Interviewer: The target is a DUF4440 domain-containing protein from Bacteroidota: MKDQIMTNKQQIELVMTAFVKAGDNSDINLLDVVLHEDFRVTSNRFMGTSGVTVIDKKQYIANVRKGVFGGIPRKMKIESINYCESIANVTLRLESAENHFVSYNSLFLDFDNRWKLIHNLAVVNAK

The starting antibody Fv, numbered sequentially along its heavy (HC) and light (LC) chains, is: VH: EVQLVQSGAEVKKPGSSVKVSCKASGGLFRFEGISWVRQAPGQGLEWMGGIIVKYGIANYAQKFQGRVTITADESTSTAYMELSSLRSEDTAVYYCARELVQFFILDSWGQGTLVTVSS VL: NFMLTQPHSVSESPGKTVTISCTRSSGSFRNHTVYWYQQRPGSAPTTVIRRDNKRFSGVPDRFSGSIDSSSNSASLTISGLKTEDEADYYCQSADGSGNILVFGGGTKLTVL

Backbone model:
Amino acid sequence: MKDQIMTNKQQIELVMTAFVKAGDNSDINLLDVVLHEDFRVTSNRFMGTSGVTVIDKKQYIANVRKGVFGGIPRKMKIESINYCESIANVTLRLESAENHFVSYNSLFLDFDNRWKLIHNLAVVNAK
Amino acid sequence: EVQLVQSGAEVKKPGSSVKVSCKASGGLFRFEGISWVRQAPGQGLEWMGGIIVKYGIANYAQKFQGRVTITADESTSTAYMELSSLRSEDTAVYYCARELVQFFILDSWGQGTLVTVSS
Amino acid sequence: NFMLTQPHSVSESPGKTVTISCTRSSGSFRNHTVYWYQQRPGSAPTTVIRRDNKRFSGVPDRFSGSIDSSSNSASLTISGLKTEDEADYYCQSADGSGNILVFGGGTKLTVL
Repeated sequence: MKDQIMTNKQQIELVMTAFVKAGDNSDINLLDVVLHEDFRVTSNRFMGTSGVTVIDKKQYIANVRKGVFGGIPRKMKIESINYCESIANVTLRLESAENHFVSYNSLFLDFDNRWKLIHNLAVVNAK
Repeated sequence: EVQLVQSGAEVKKPGSSVKVSCKASGGLFRFEGISWVRQAPGQGLEWMGGIIVKYGIANYAQKFQGRVTITADESTSTAYMELSSLRSEDTAVYYCARELVQFFILDSWGQGTLVTVSS
Repeated sequence: NFMLTQPHSVSESPGKTVTISCTRSSGSFRNHTVYWYQQRPGSAPTTVIRRDNKRFSGVPDRFSGSIDSSSNSASLTISGLKTEDEADYYCQSADGSGNILVFGGGTKLTVL
């Protein structure tokens, strides 16, 4: 049966997949579309360092454009998707050749009725 | 880096069907949308329909409802558009384009396939 | 179910500024995204503007977009016109469900 309407869970899954692959392929136009304007990444003990790093949408896109972030293929597993009305949480596990990633992601259903990633809380560890 | 390569030009008789292929590379085909847009000679762009590959969810413009079928084959990363009951007015260039799902942007386009319907 | 209306043609001299309008018949552009495409003769379309005034990568700074909520219209503005800007320009949006895409009728830009 071909269903003409995607479920919220399907929409959220596609947004999370797009976010990961936009980073992996350095696709800044796709990143700009999937990220909420108030998007933040918060990383604790990034690459084994001490402290917290917080990056806003502009900084994140700039780092991908410059090649500081992204450009490296990663395997993705969505461990859970939960949503209620206009908010959602997704747990991701990612693996590149050099690193393991775990992230907790928050999404909003924005005013244009599209799910957008608003927060990425991540830890990144070398293998 | 998504590339979309379409099948070659076709000449068809009225009343027949045509099936145009669109092979994708460089992207995550399964998690993307493929739209089909046609353009008759000297005319504007006309969205025909699209498919979200992973879920097999296809939607069609009302004008083409009942005549067009859009499908995808994940194993070959190829989308198809089949238009039946062809008329001379269906003579056009048919484009496939990657739709960034949920955002409705057609950001990568195939080269186009000319379909000529003549008796 | 809605339409996007564009002027059929516009023309202007090199170095000048042109604006191409796109009016949505129902539903607000505030609640719906608009996109702009350029098509040169014999070529596939390419994306110029996503959502309001954001350019796609590689698009010159002289291309800009805007939305006017009071008239429910979007505009593509091209300043410092060059002969290579001569092309057809289309706006595009989606219905409220996001399942159906609609193009404007297109505007032929002539640079004289």

Designer: Every structure and outcome here is a computed prediction, with nothing measured.

Interviewer: HC I57, in CDR-H2, rests against target Q4 and M6. What does HC I57K do?

Designer: It underperforms the start in silico, so the start remains the working design. Lysine cannot be placed reliably. Its charge may be a poor match for the nonpolar target M6.

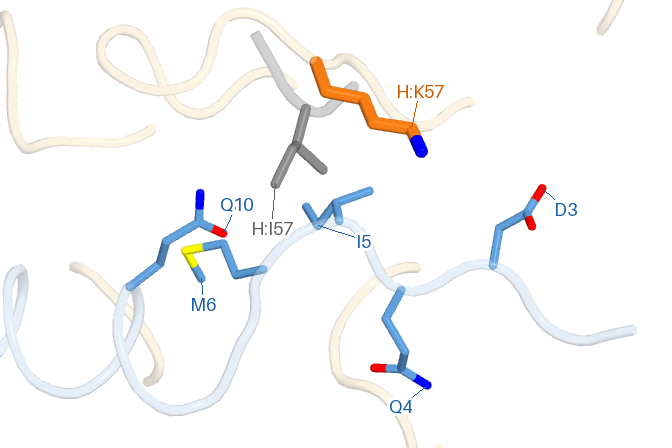
HC I57K is shown near target Q4 and M6, with the old side chain gray, the new one orange and target residues blue. In every panel, a dashed line is a polar contact in that particular model; the text goes by what most predictions agree on, which may be fewer bonds.

Interviewer: In the same loop, HC K54 forms a salt bridge with target E13. What about HC K54P?

Designer: The prediction is about level, and lysine stays. Proline gives up the bridge and only grazes target L14, while HC Y55 gains a hydrogen bond to the backbone of target Q10. The bridge appears dispensable.

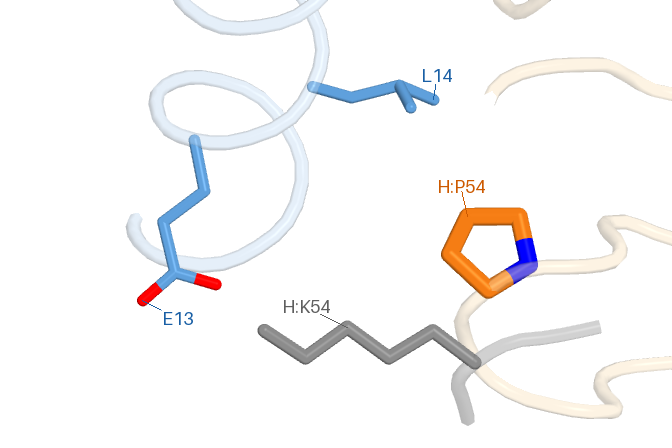
HC K54P is shown with target E13 and L14.

Interviewer: HC F103, in CDR-H3, contacts target V15, V33, V34 and R114. How does HC F103W fare?

Designer: It roughly ties in silico and is not kept. Tryptophan retains the three valines and hydrogen-bonds to the backbone of target V33, but loses target R114. Those changes may cancel out.

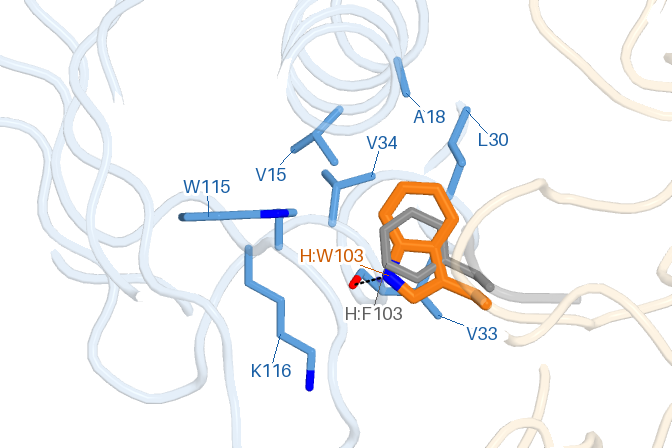
HC F103W is shown among target V15, V33 and V34.

Interviewer: Back at HC K54, still paired with target E13, what happens with HC K54M?

Designer: This one outperforms the working design in silico and replaces it. Methionine lies against target L14, and several other contacts rearrange. A long nonpolar side chain probably suits that leucine, which proline hardly reaches.

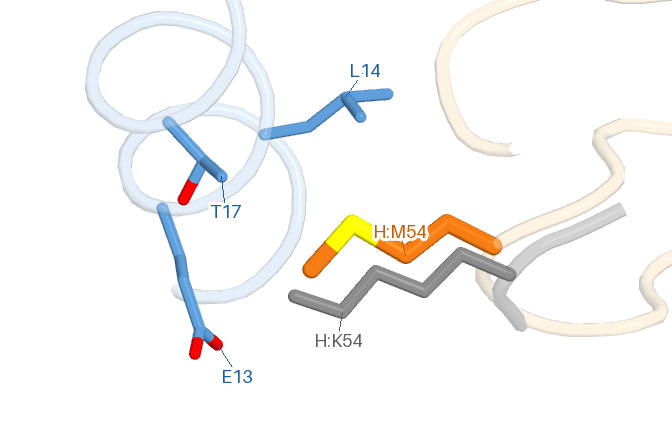
HC K54M is shown near target E13, L14 and T17, with the old binder laid onto the new pose.

Interviewer: HC F104, in CDR-H3, now just brushes target R114. And HC F104D?

Designer: In silico it underperforms, so phenylalanine stays. Aspartate does form a salt bridge with target R114, but HC Y55 loses its bond to the target Q10 backbone. The new bridge may not repay the cost of stripping water from the charges.

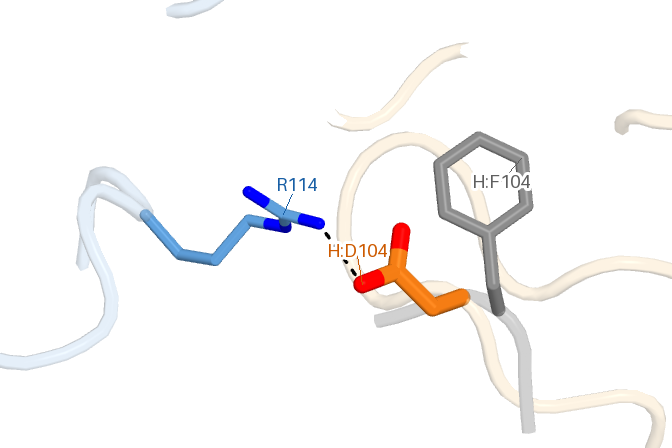
HC F104D is shown beside target R114.

Interviewer: At the base of CDR-H3, HC R98 makes only glancing contact with target N29. What does HC R98K give?

Designer: A design that underperforms in silico and is dropped. Lysine finds no lasting partner, and the contacts of HC L28 with target K21 and HC Y55 with the target Q10 backbone disappear. Arginine's faint contact doesn't explain this; perhaps its broad, hydrogen-bonding tip helps position the loops.

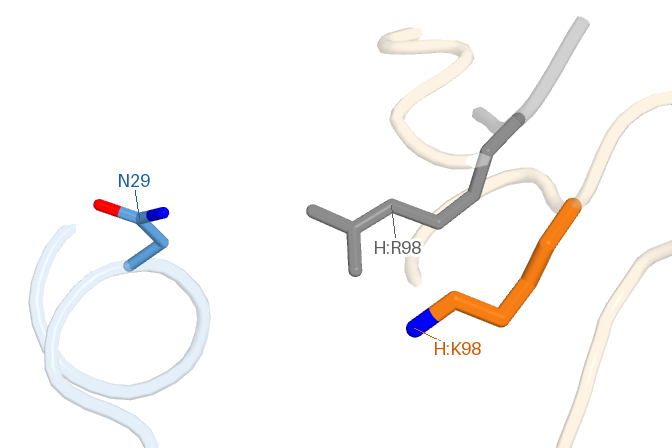
HC R98K is shown with target N29.

Interviewer: HC F31, in CDR-H1, sits against T17, A18 and K21 on a target helix. How about HC F31V?

Designer: Valine outperforms phenylalanine in silico and is carried forward. It keeps target T17 and A18 and trades K21 for L14. A compact branched side chain may fit this helix face more comfortably than a ring.

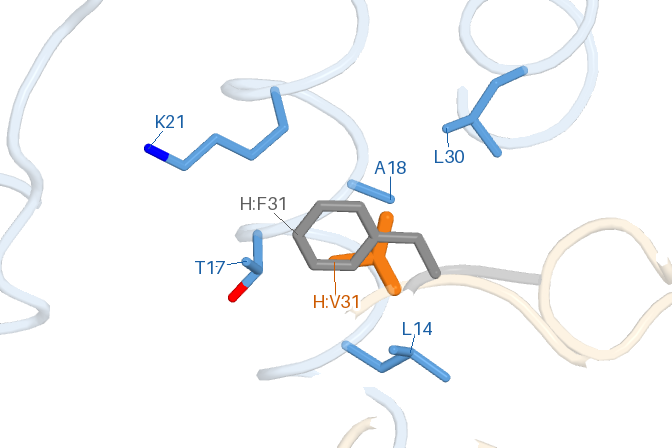
HC F31V is shown with target L14, T17, A18 and K21.

Interviewer: LC F56, in CDR-L2, leans on target N29. What follows from LC F56T?

Designer: Little changes in the predicted outcome, and the working design stands. Threonine has no consistent target contact. Elsewhere, LC N99 picks up target I5 and HC L100 loses target L30. The ring seems to contribute little.

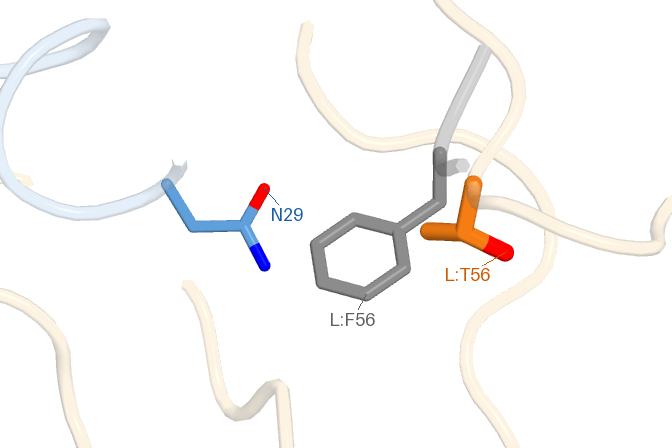
LC F56T is shown near target N29.

Interviewer: HC D107, in CDR-H3, scarcely reaches that same target N29. What about HC D107E?

Designer: The two perform alike in silico, so aspartate stays. The longer glutamate hydrogen-bonds to target N29, but that may merely replace a bond to water.

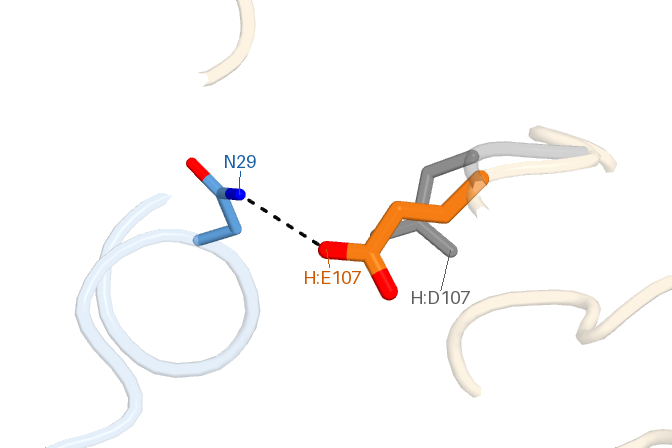
HC D107E is shown beside target N29.

Interviewer: HC L28, in CDR-H1, touches target K21, N25 and D27. How does HC L28F compare?

Designer: It outperforms by a wide margin in silico and becomes the working design. Phenylalanine contacts only target K21, while LC N99 gains a hydrogen bond to the target Q4 backbone and LC I100 meets target D3. A flat ring may lie well along lysine's hydrocarbon stem, though the contacts don't explain so large a gain.

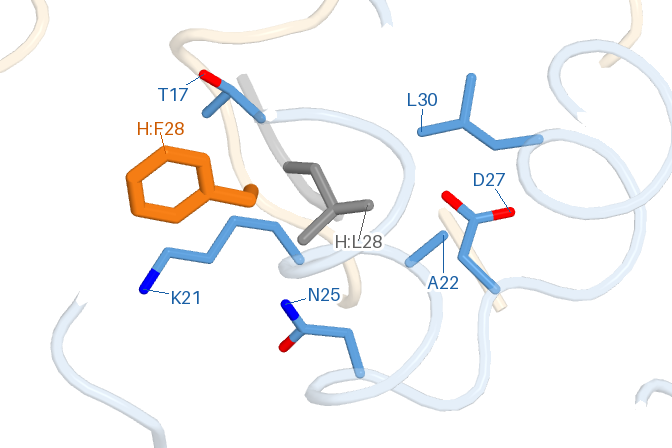
HC L28F is shown with target K21, N25 and D27.

Interviewer: HC F103 now lies against target V33, R114 and K116. What does HC F103A do?

Designer: The alanine design outperforms in silico, and the substitution is kept. Alanine touches only target V33. Neighbouring HC Q102 exchanges its earlier hydrogen bonds for ones to the target Q11 side chain and W115 backbone, and reaches target V15. Since tryptophan brings no gain here, removing bulk may let the loop settle better.

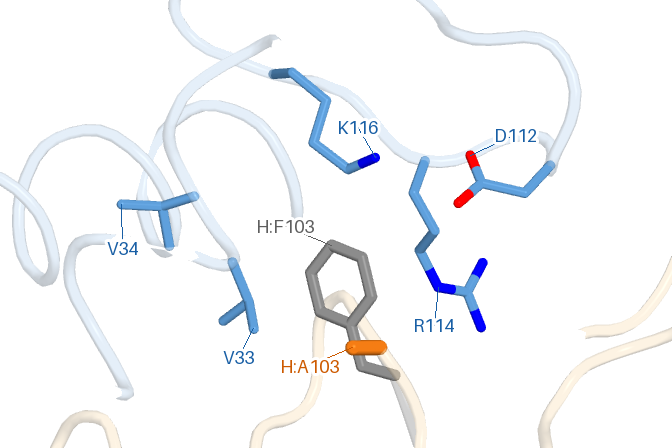
HC F103A is shown near target V33, R114 and K116.

Interviewer: In this working design, HC R98 has a salt bridge with target D27. And HC R98E?

Designer: It underperforms heavily in silico, so arginine remains. Glutamate makes no stable contact and the binder shifts, with HC R30 taking over target D27 and HC F28 leaving target K21. Repulsion from target D27 is a likely cause, although the lysine result suggests that positive charge alone is not enough.

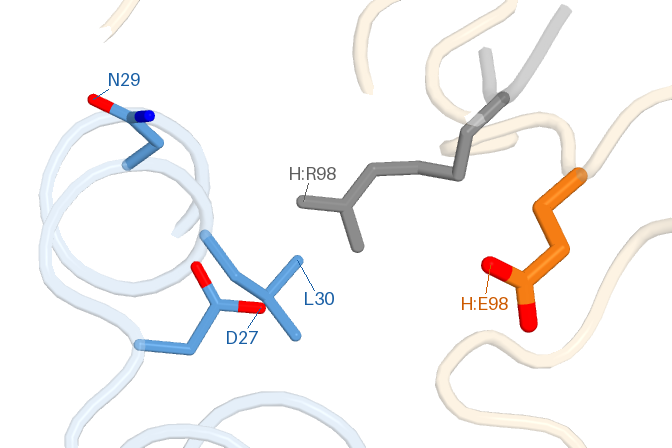
HC R98E is shown with target D27, N29 and L30.

Interviewer: HC I52, in CDR-H2, rests on target M6. How does HC I52V turn out?

Designer: About even in silico, and it is not adopted. The shorter valine only skims target M6 and L14, while HC N59 and LC I100 gain contact with target D3, possibly compensating.

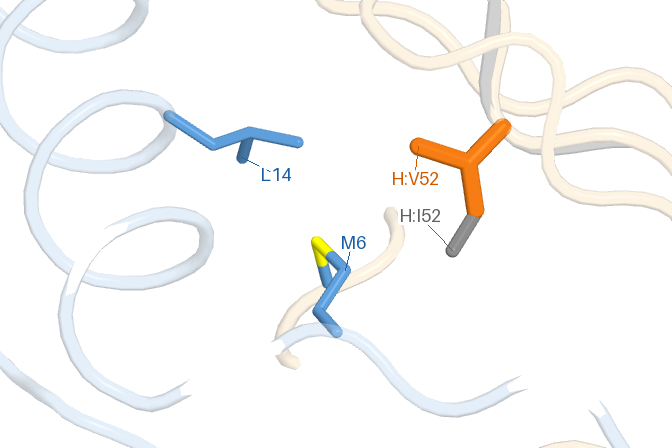
HC I52V is shown beside target M6 and L14.

Interviewer: LC R50, in the framework, forms a salt bridge with target D32. What about LC R50K?

Designer: It matches the working design in silico, and arginine stays. Lysine makes the same bridge, so either positive side chain seems to serve here.

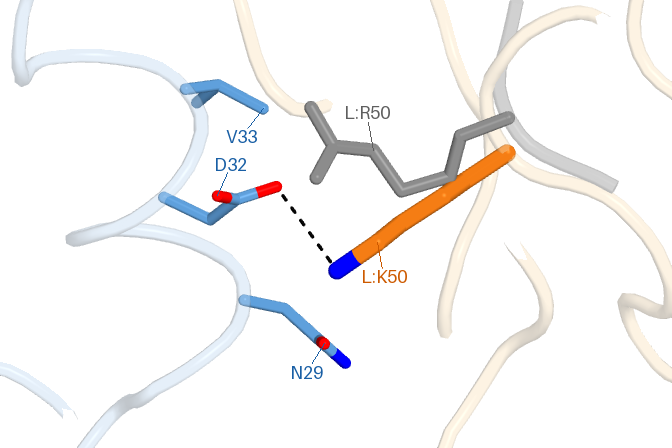
LC R50K is shown with target N29, D32 and V33.

Interviewer: HC Q102 hydrogen-bonds to target Q11 and the W115 backbone, and also touches target V15, V33 and R114. What happens with HC Q102I?

Designer: There is no clear predicted difference, so glutamine is retained. Isoleucine lacks those bonds but nestles against target L14, V15, R114 and K116. Nonpolar contact may make up for them.

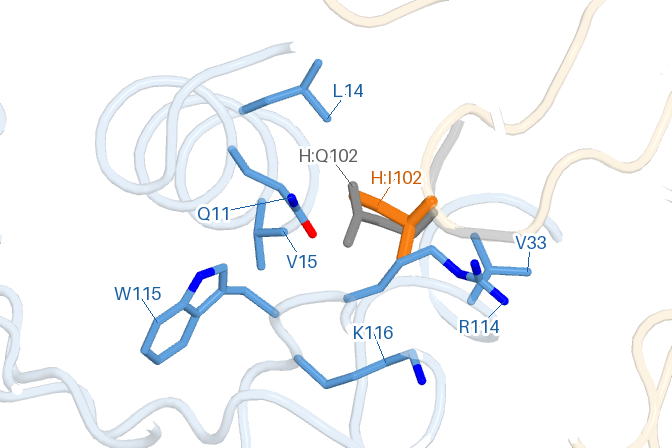
HC Q102I is shown among target Q11, L14, V15, R114, W115 and K116.

Interviewer: Which design ranks highest overall?

Designer: The one carrying HC L28F, F31V, K54M and F103A. It far outperforms the start in silico, and its interface is modelled with confidence. Its sequence is: VH: EVQLVQSGAEVKKPGSSVKVSCKASGGFFRVEGISWVRQAPGQGLEWMGGIIVMYGIANYAQKFQGRVTITADESTSTAYMELSSLRSEDTAVYYCARELVQAFILDSWGQGTLVTVSS VL: NFMLTQPHSVSESPGKTVTISCTRSSGSFRNHTVYWYQQRPGSAPTTVIRRDNKRFSGVPDRFSGSIDSSSNSASLTISGLKTEDEADYYCQSADGSGNILVFGGGTKLTVL

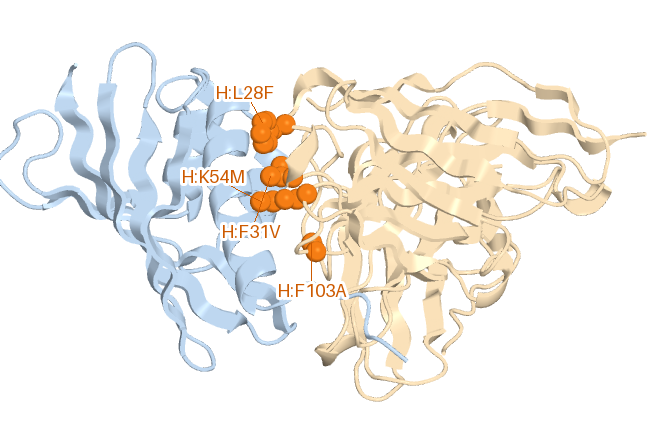
The whole final complex is shown with the target pale blue, the binder pale orange and side chains that differ from the start as orange spheres.

Interviewer: What does this target want from a binder?

Designer: The predictions favor nonpolar side chains of the appropriate size along the target helix spanning E13 to K21: an aromatic ring at HC 28, a compact valine at HC 31 and methionine at HC 54. Nearby, HC I52, Y55 and I57 cover target M6.

In CDR-H3, they favor a small residue at HC 103 against target V33, and arginine specifically at HC 98, facing target D27. HC 102 accepts glutamine or isoleucine, and LC 50 can meet target D32 with arginine or lysine.

They disfavor lysine at HC 57 or HC 98, aspartate at HC 104 and, most of all, glutamate at HC 98. An added hydrogen bond or salt bridge does not by itself improve predicted binding; the gains come with uncharged side chains that appear to fit the surface better.